# Mutating a minibinder against thiol reductase thioredoxin

A phenylalanine on a beta strand, flanked by a leucine and a glutamate, marks this site on thiol reductase thioredoxin from Gammaproteobacteria. The binder is a 63-residue minibinder. All structures and outcomes here come from comparing computed models, with nothing measured.

Target sequence: MTPITQQQQLDAVLAARPAVLVLYGGGACGVCQAIKPRLEAMLAAEFAEMDALYVDCQGEASPLCAQQRVFSLPVVQLWFQGQLFETFVRVFSLGEVRRSLQRPYAMLFPPG

Starting binder sequence: NPPKPLISASQVAGYRVLAEIAVRRGSPEERREQLRFLLSRARRYKGEAAEELSAELERLLAQ

Predicted complex (target, then binder):
């Protein structure tokens, strides 16, 4: 995942890339640290065209988290064509994220 | 039983973009499947905006 710290970095990726996952986490969040590598593996294996951003809400990126109204961790956002599609807050599974991703991803990156 | 969240205006815009892609690019069967998926996800939200979005998706499915 590419770390970002500022809203301008998020805006630039959303304007340039058709499918973006944003993970909001922190170094003191055990659940966040556990899910991050699993999300990375899932995206690399199943959603290779999707860009993945990481926001450390317990570090330099705390203002970005406030701007995005992230008040608890972890949070995953799914952005398609620069628009927010889905937000997962605190309690969710990789399976829930996968199920939400599959069809929008296929719409944007059709096989064949 | 967690309460259904409200849908944001940003998310409504996201659903509409994906619905537009479904209508323009799919075969009739793919279009229906993609629109049904979007409808099922939209129904997880409560409030007037989510109800309006669901009704819009239902109308697209009826075409």
């Amino acid at each position: 995942m590419t770390p970002i710290t500022q809203q301008q970095q998020l805006d630039a990726v959303l304007a340039a890339r058709p499918a973006v996952l944003v993970l909001y986490g922190g170094g003191a969040c055990g659940v966040c640290q556990a899910i991050k590598p699993r999300l990375e593996a899932m995206l690399a294996a199943e959603f290779a065209e999707m860009d993945a951003l990481y926001v450390d809400c317990q570090g330099e990126a705390s203002p970005l988290c406030a701007q995005q109204r992230v008040f608890s961790l972890p949070v995953v956002q799914l952005w398609f064509q620069g628009q927010l599609f889905e937000t997962f807050v605190r309690v969710f599974s990789l399976g829930e994220v996968r199920r939400s991703l599959q069809r929008p991803y296929a719409m944007l990156f059709p096989p064949g | 039983n967690p309460p259904k969240p409200l849908i944001s205006a940003s998310q409504v815009a996201g659903y509409r973009v994906l619905a537009e892609i479904a209508v323009r690019r799919g075969s009739p069967e793919e279009r229906r499947e993609q629109l049904r998926f979007l409808l099922s996800r939209a129904r997880r939200y409560k409030g007037e905006a989510a109800e309006e979005l669901s009704a819009e998706l239902e109308r697209l499915l009826a075409q």

Each candidate is compared with the parent sequence, the best design up to that point.

## Y15H

Y15H, in the binder's first helix, makes predicted binding far stronger and enters the parent sequence. The model cannot place the starting design with confidence, whereas H15 now rests against target F85. The smaller ring may fit where tyrosine does not, though there are no reliable earlier contacts to compare.

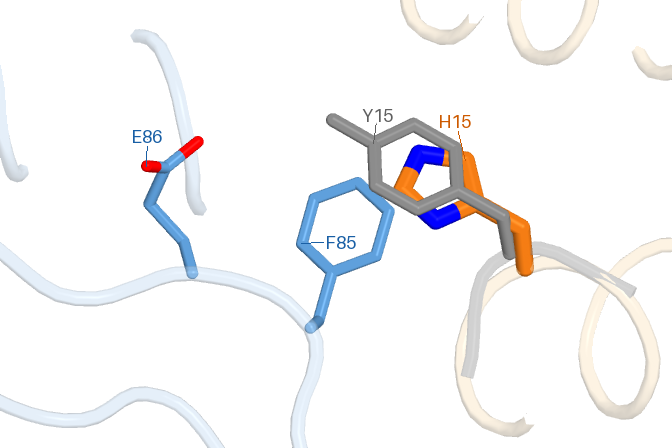
Binder mutation Y15H, with the old side chain in gray, the new one in orange and target F85 and E86 in blue. Each close-up shows one of several predicted models, with close polar atoms joined by dashes; the text follows the consensus of the predictions, so the two can differ.

## A22Y

With A22Y, the candidate is far less likely to bind, by the model. A22, in the first helix, only grazes target M107, and with tyrosine there the binder has no dependable placement. There may be too little room for a large ring.

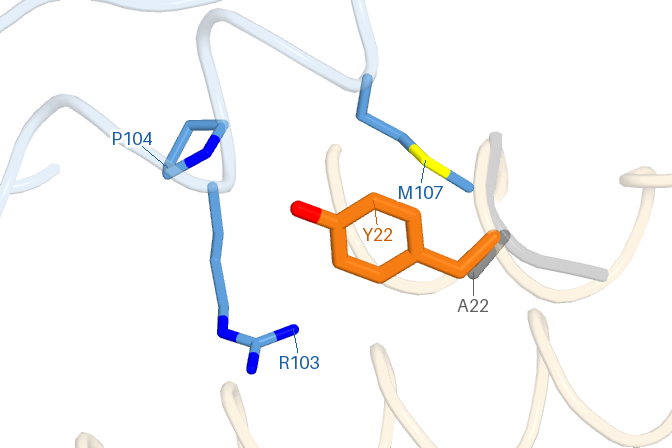
Binder mutation A22Y beside target R103, P104 and M107.

## A22I

Predicted binding is far weaker with A22I, so alanine stays. Isoleucine makes fuller contact with target M107 and binder L38 reaches target F85, but binder I21 loses target L108. Together with the tyrosine result, this suggests that bulk here disturbs how the helix sits.

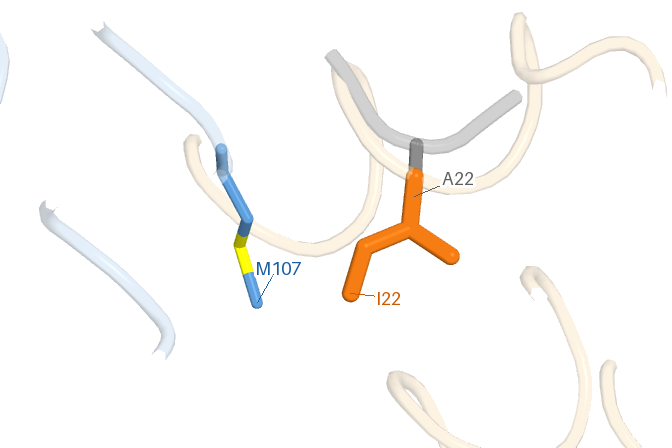
Binder mutation A22I beside target M107.

## Q11E

Q11E, in the first helix, gives stronger predicted binding and is carried forward. Glutamate keeps glutamine's contact with target L84 and adds a hydrogen bond to target T87. Binder G14 also gains a backbone-to-backbone hydrogen bond with target L84, and binder L38 meets target F85. The carboxylate, a good acceptor, plausibly helps align the helix along the strand.

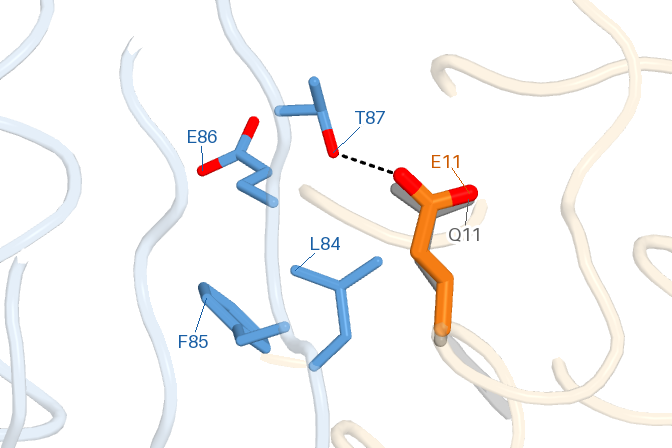
Binder mutation Q11E with target L84, F85, E86 and T87.

## G14S

The G14S candidate is far less likely to bind, by the model. In the parent sequence, this first-helix glycine hydrogen-bonds to the backbone of target L84; with serine, the complex becomes uncertain. Such a close backbone approach probably leaves no space for a side chain.

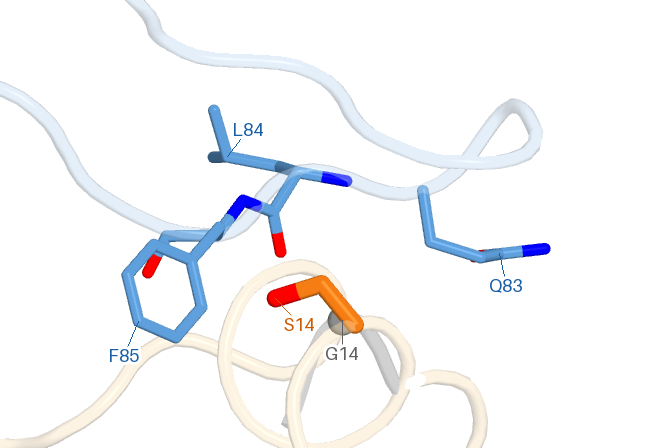
Binder mutation G14S, laid onto the parent's pose, with target Q83, L84 and F85.

## S10T

S10T weakens predicted binding and is dropped. Either residue touches target L84 from the first helix, but binder R25 loses its packing against target M107, and binder R41 its hydrogen bond to target S100. The added methyl group may shift the binder enough to affect distant contacts.

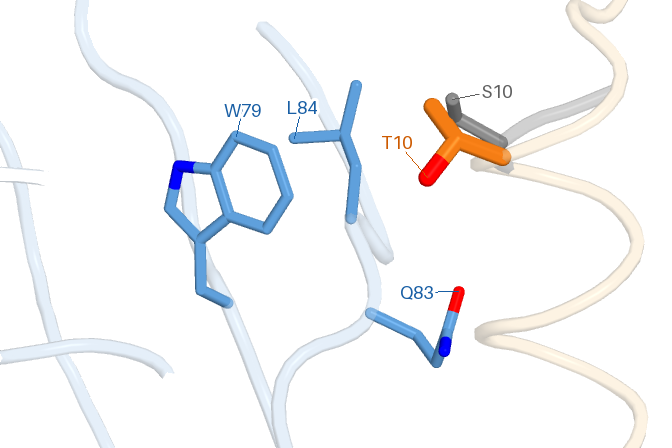
Binder mutation S10T near target W79, Q83 and L84.

## L18D

By the model, L18D leaves the candidate far less likely to bind. Leucine reaches from the first helix into a hydrophobic patch of target F80, F85, P104 and M107, while aspartate yields no reliable arrangement. Burying a charge among these nonpolar groups is probably too costly.

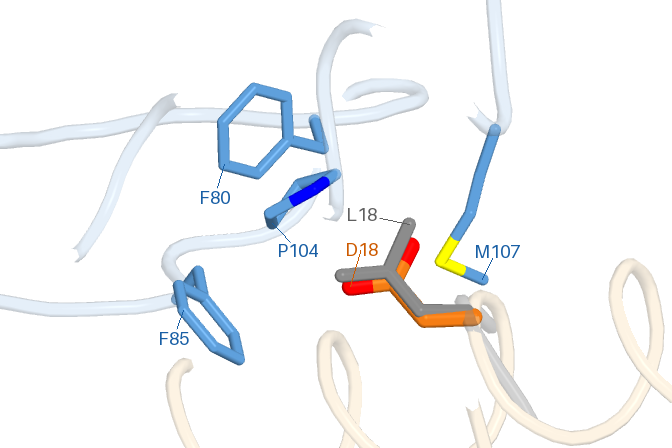
Binder mutation L18D, laid onto the parent's pose, with target F80, F85, P104 and M107.

## F37N

F37N, in the second helix, makes predicted binding far weaker. Phenylalanine lies against target F85, R103 and P104, spanning strand and helix, and without it the model cannot settle on a complex. A small polar amide presumably cannot cover the same surface.

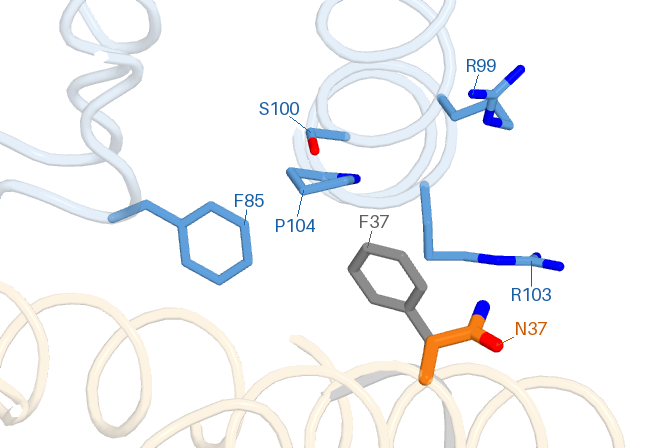
Binder mutation F37N, laid onto the parent's pose, with target F85, R99, S100, R103 and P104.

## L38T

The candidate carrying L38T is far less likely to bind, by the model. L38 contacts target F85 from the second helix, whereas the threonine variant has no trustworthy placement. Shorter, more polar and less suited to helices, threonine could harm both this contact and the binder's own fold.

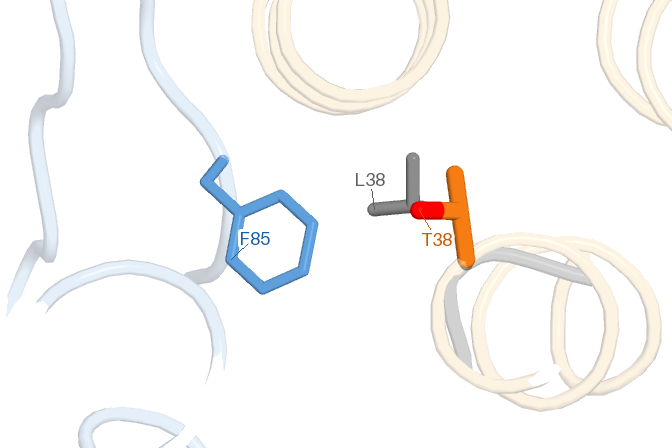
Binder mutation L38T, laid onto the parent's pose, with target F85.

## V17T

Predicted binding is stronger with V17T, which joins the parent sequence. Like valine, threonine sits against target Q81 and Q83 from the first helix. Binder E11 gains contact with target F85 and E86, binder R41 trades its hydrogen bond to target S100 for packing, and binder A13 eases off target Q83. A hydroxyl may suit the polar glutamines better, although no new hydrogen bond appears.

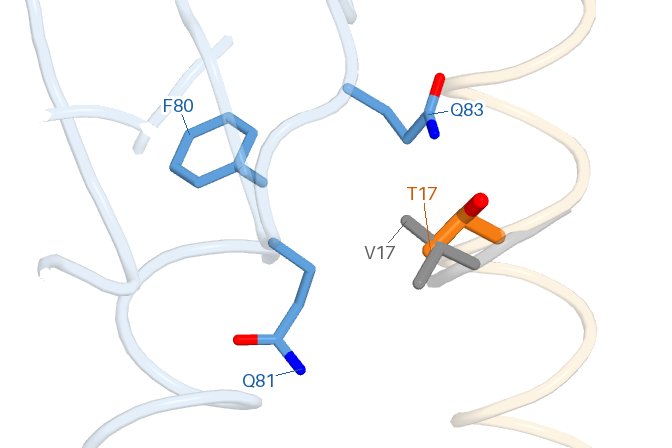
Binder mutation V17T near target F80, Q81 and Q83.

## G14I

G14I makes the candidate far less likely to bind, by the model. Glycine's backbone bond to target L84 gives way to an unresolved complex. As with serine, the likely cause is a side chain obstructing the approach to the strand.

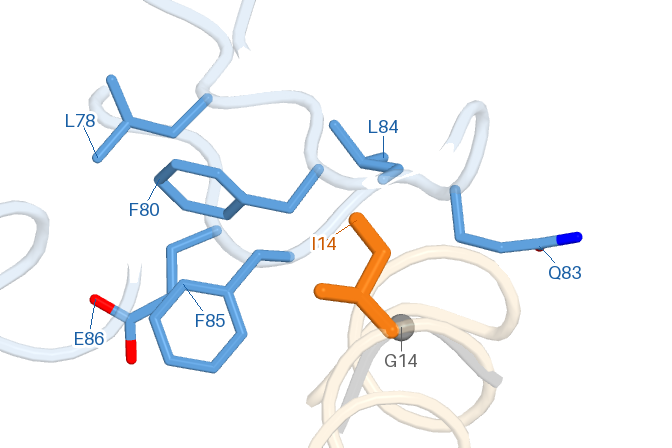
Binder mutation G14I, laid onto the parent's pose, with target residues including F80, Q83, L84 and F85.

## H15K

With H15K, predicted binding is weaker, and histidine stays. Lysine keeps the contact with target F85, hydrogen-bonds to its backbone and forms a salt bridge with target E86. However, binder G14 loses its backbone bond to target L84. The compact histidine ring may allow a close fit that outweighs the added polar contacts.

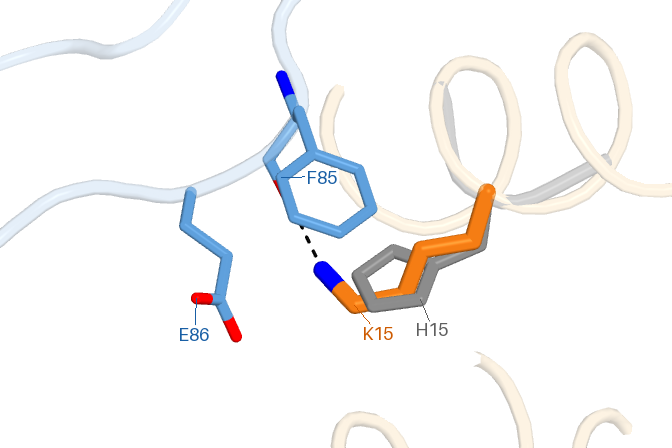
Binder mutation H15K beside target F85 and E86.

## R41T

R41T, in the second helix, gives far weaker predicted binding. Arginine lies along target F85, E86 and S100 and forms a salt bridge with that glutamate; threonine retains only target F85. Binder E11 also loses target E86, and binder R25 its hydrogen bond to the backbone of target M107. Both reach and charge seem to matter.

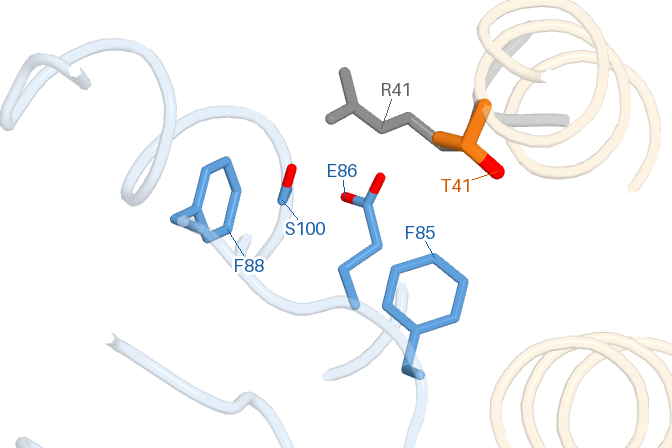
Binder mutation R41T with target F85, E86, F88 and S100.

## R41Q

The R41Q candidate is far less likely to bind, by the model. Glutamine still touches target F85 and hydrogen-bonds to target E86, but the salt bridge and the contact with target S100 are gone. A neutral hydrogen bond appears to be a poor substitute for arginine's charge pairing.

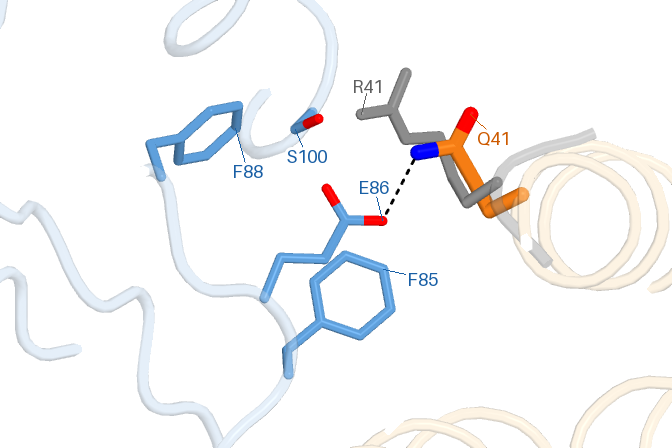
Binder mutation R41Q with target F85, E86, F88 and S100.

## E11V

Predicted binding becomes far weaker with E11V. Valine still meets target L84 and F85, but loses target E86 and the hydrogen bonds to the side chain and backbone of target T87. Binder L38 gains target M107, while binder G14 loses its bond to target L84 and binder R41 leaves target S100. This supports reading glutamate as a polar anchor.

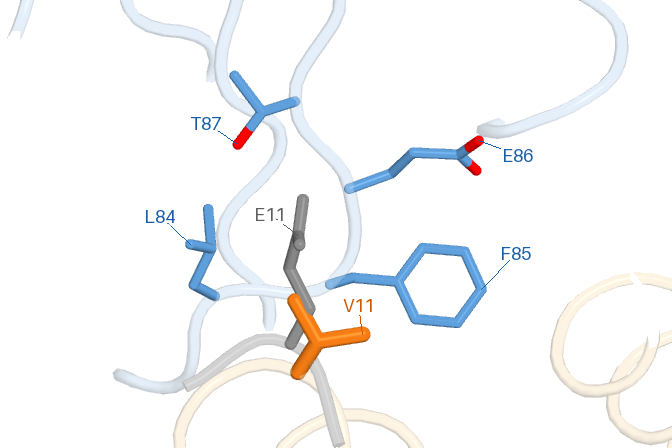
Binder mutation E11V with target L84, F85, E86 and T87.

## Q34N

Q34N, in the second helix, makes the candidate more likely to bind, by the model, and is kept in the parent sequence. Asparagine preserves glutamine's packing against target R103 and M107 and adds a hydrogen bond to that arginine. The shorter side chain probably positions its amide better.

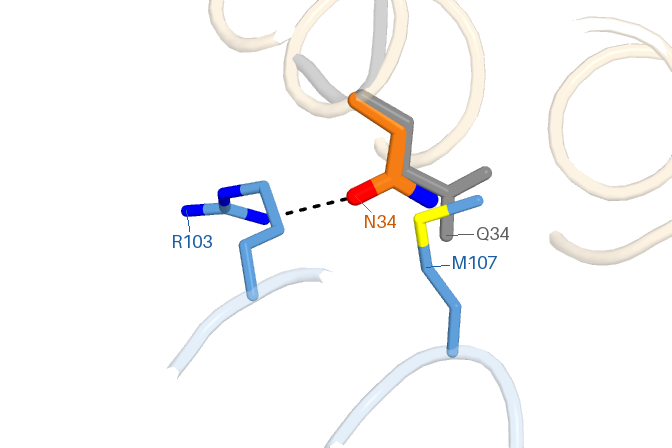
Binder mutation Q34N beside target R103 and M107.

## G14D

G14D leaves predicted binding far weaker. Where glycine bonds to the backbone of target L84, aspartate produces no convincing complex. Polar, hydrophobic and charged replacements all behave alike, which points to lack of space as the cause.

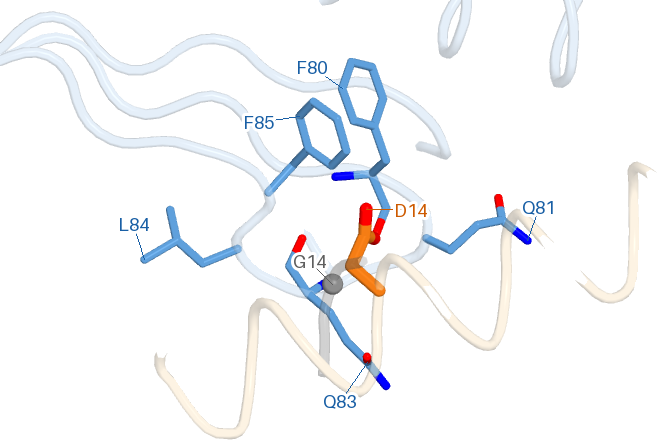
Binder mutation G14D with target F80, Q81, Q83, L84 and F85.

## A13Y

By the model, the A13Y candidate is far less likely to bind. In the first helix, tyrosine turns a glancing contact with target Q83 into a fuller one, and binder K4 gains a salt bridge with target E86. Meanwhile, binder L38 moves from target F85 to M107, and binder F37 and R41 both lose target S100. The ring may tilt the binder at the second helix's expense.

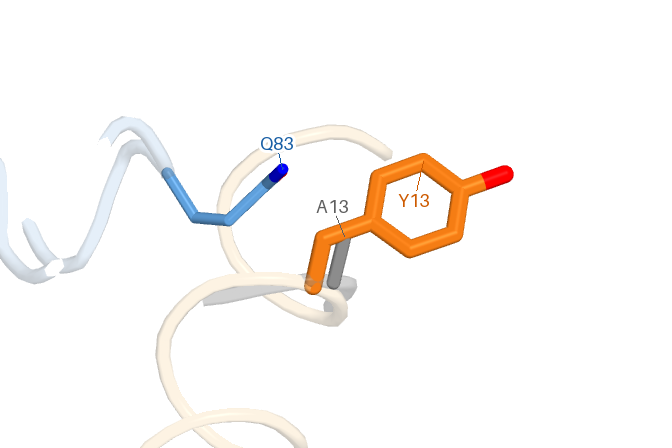
Binder mutation A13Y beside target Q83.

## L18H

L18H results in far weaker predicted binding, so leucine remains. Histidine keeps target F80 and P104 but exchanges target F85 for M107. Among other shifts, binder H15 gains target E86, while binder G14 loses its bond to target L84 and binder T17 leaves target Q81. As with aspartate, a polar group seems ill suited to this patch.

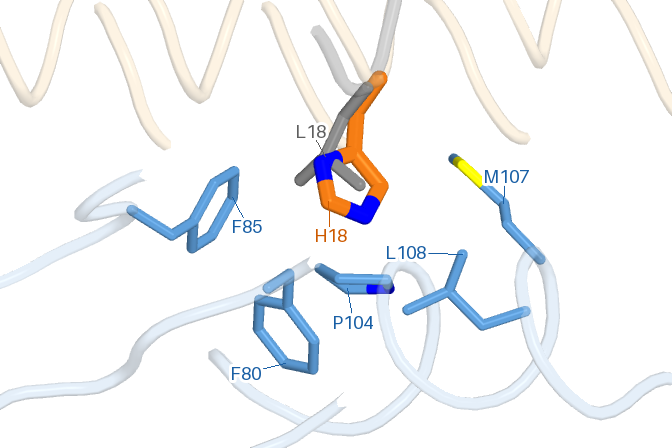
Binder mutation L18H with target F80, F85, P104, M107 and L108.

## Q11E, Y15H, V17T and Q34N together

The best design carries these four mutations. Its predicted binding is far stronger than that of the starting design, and its interface is modelled with confidence.

Final binder sequence: NPPKPLISASEVAGHRTLAEIAVRRGSPEERRENLRFLLSRARRYKGEAAEELSAELERLLAQ

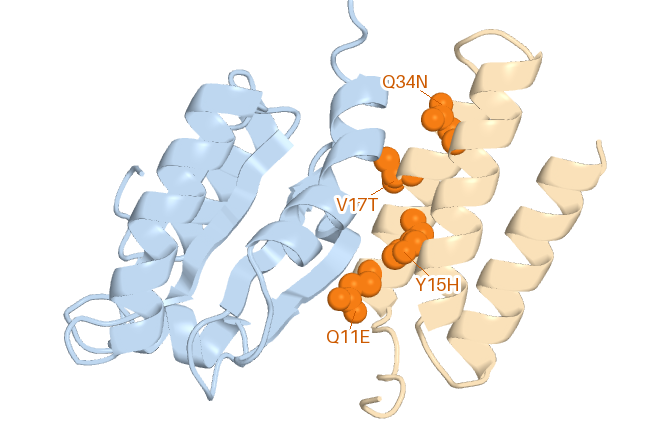
The whole final complex, with the target in pale blue, the binder in pale orange and the side chains that differ from the start as orange spheres.

## What this target wants from a binder

The predictions favor a first helix held close to the target's strand. That calls for glycine at binder position 14 to approach the backbone of target L84, glutamate at 11 to hydrogen-bond with target T87, histidine at 15 against target F85, and threonine at 17 beside target Q81 and Q83.

They also favor a nonpolar centre, with binder L18 on target F80, F85 and P104, binder L38 on target F85, and binder F37 along the target's helix. Around it, binder R41 pairs with target E86 and binder N34 hydrogen-bonds to target R103. The final model also links binder E33 to target R103, binder Y45 to target E86, and binder I21 and R25 to target M107, though no mutation tests these positions.

The predictions disfavor side chains at binder position 14, added bulk at 10, 13 or 22, polar replacements at 18, 37 or 38, and shorter neutral residues at 41. Even a new salt bridge can accompany weaker predicted binding when established contacts are lost.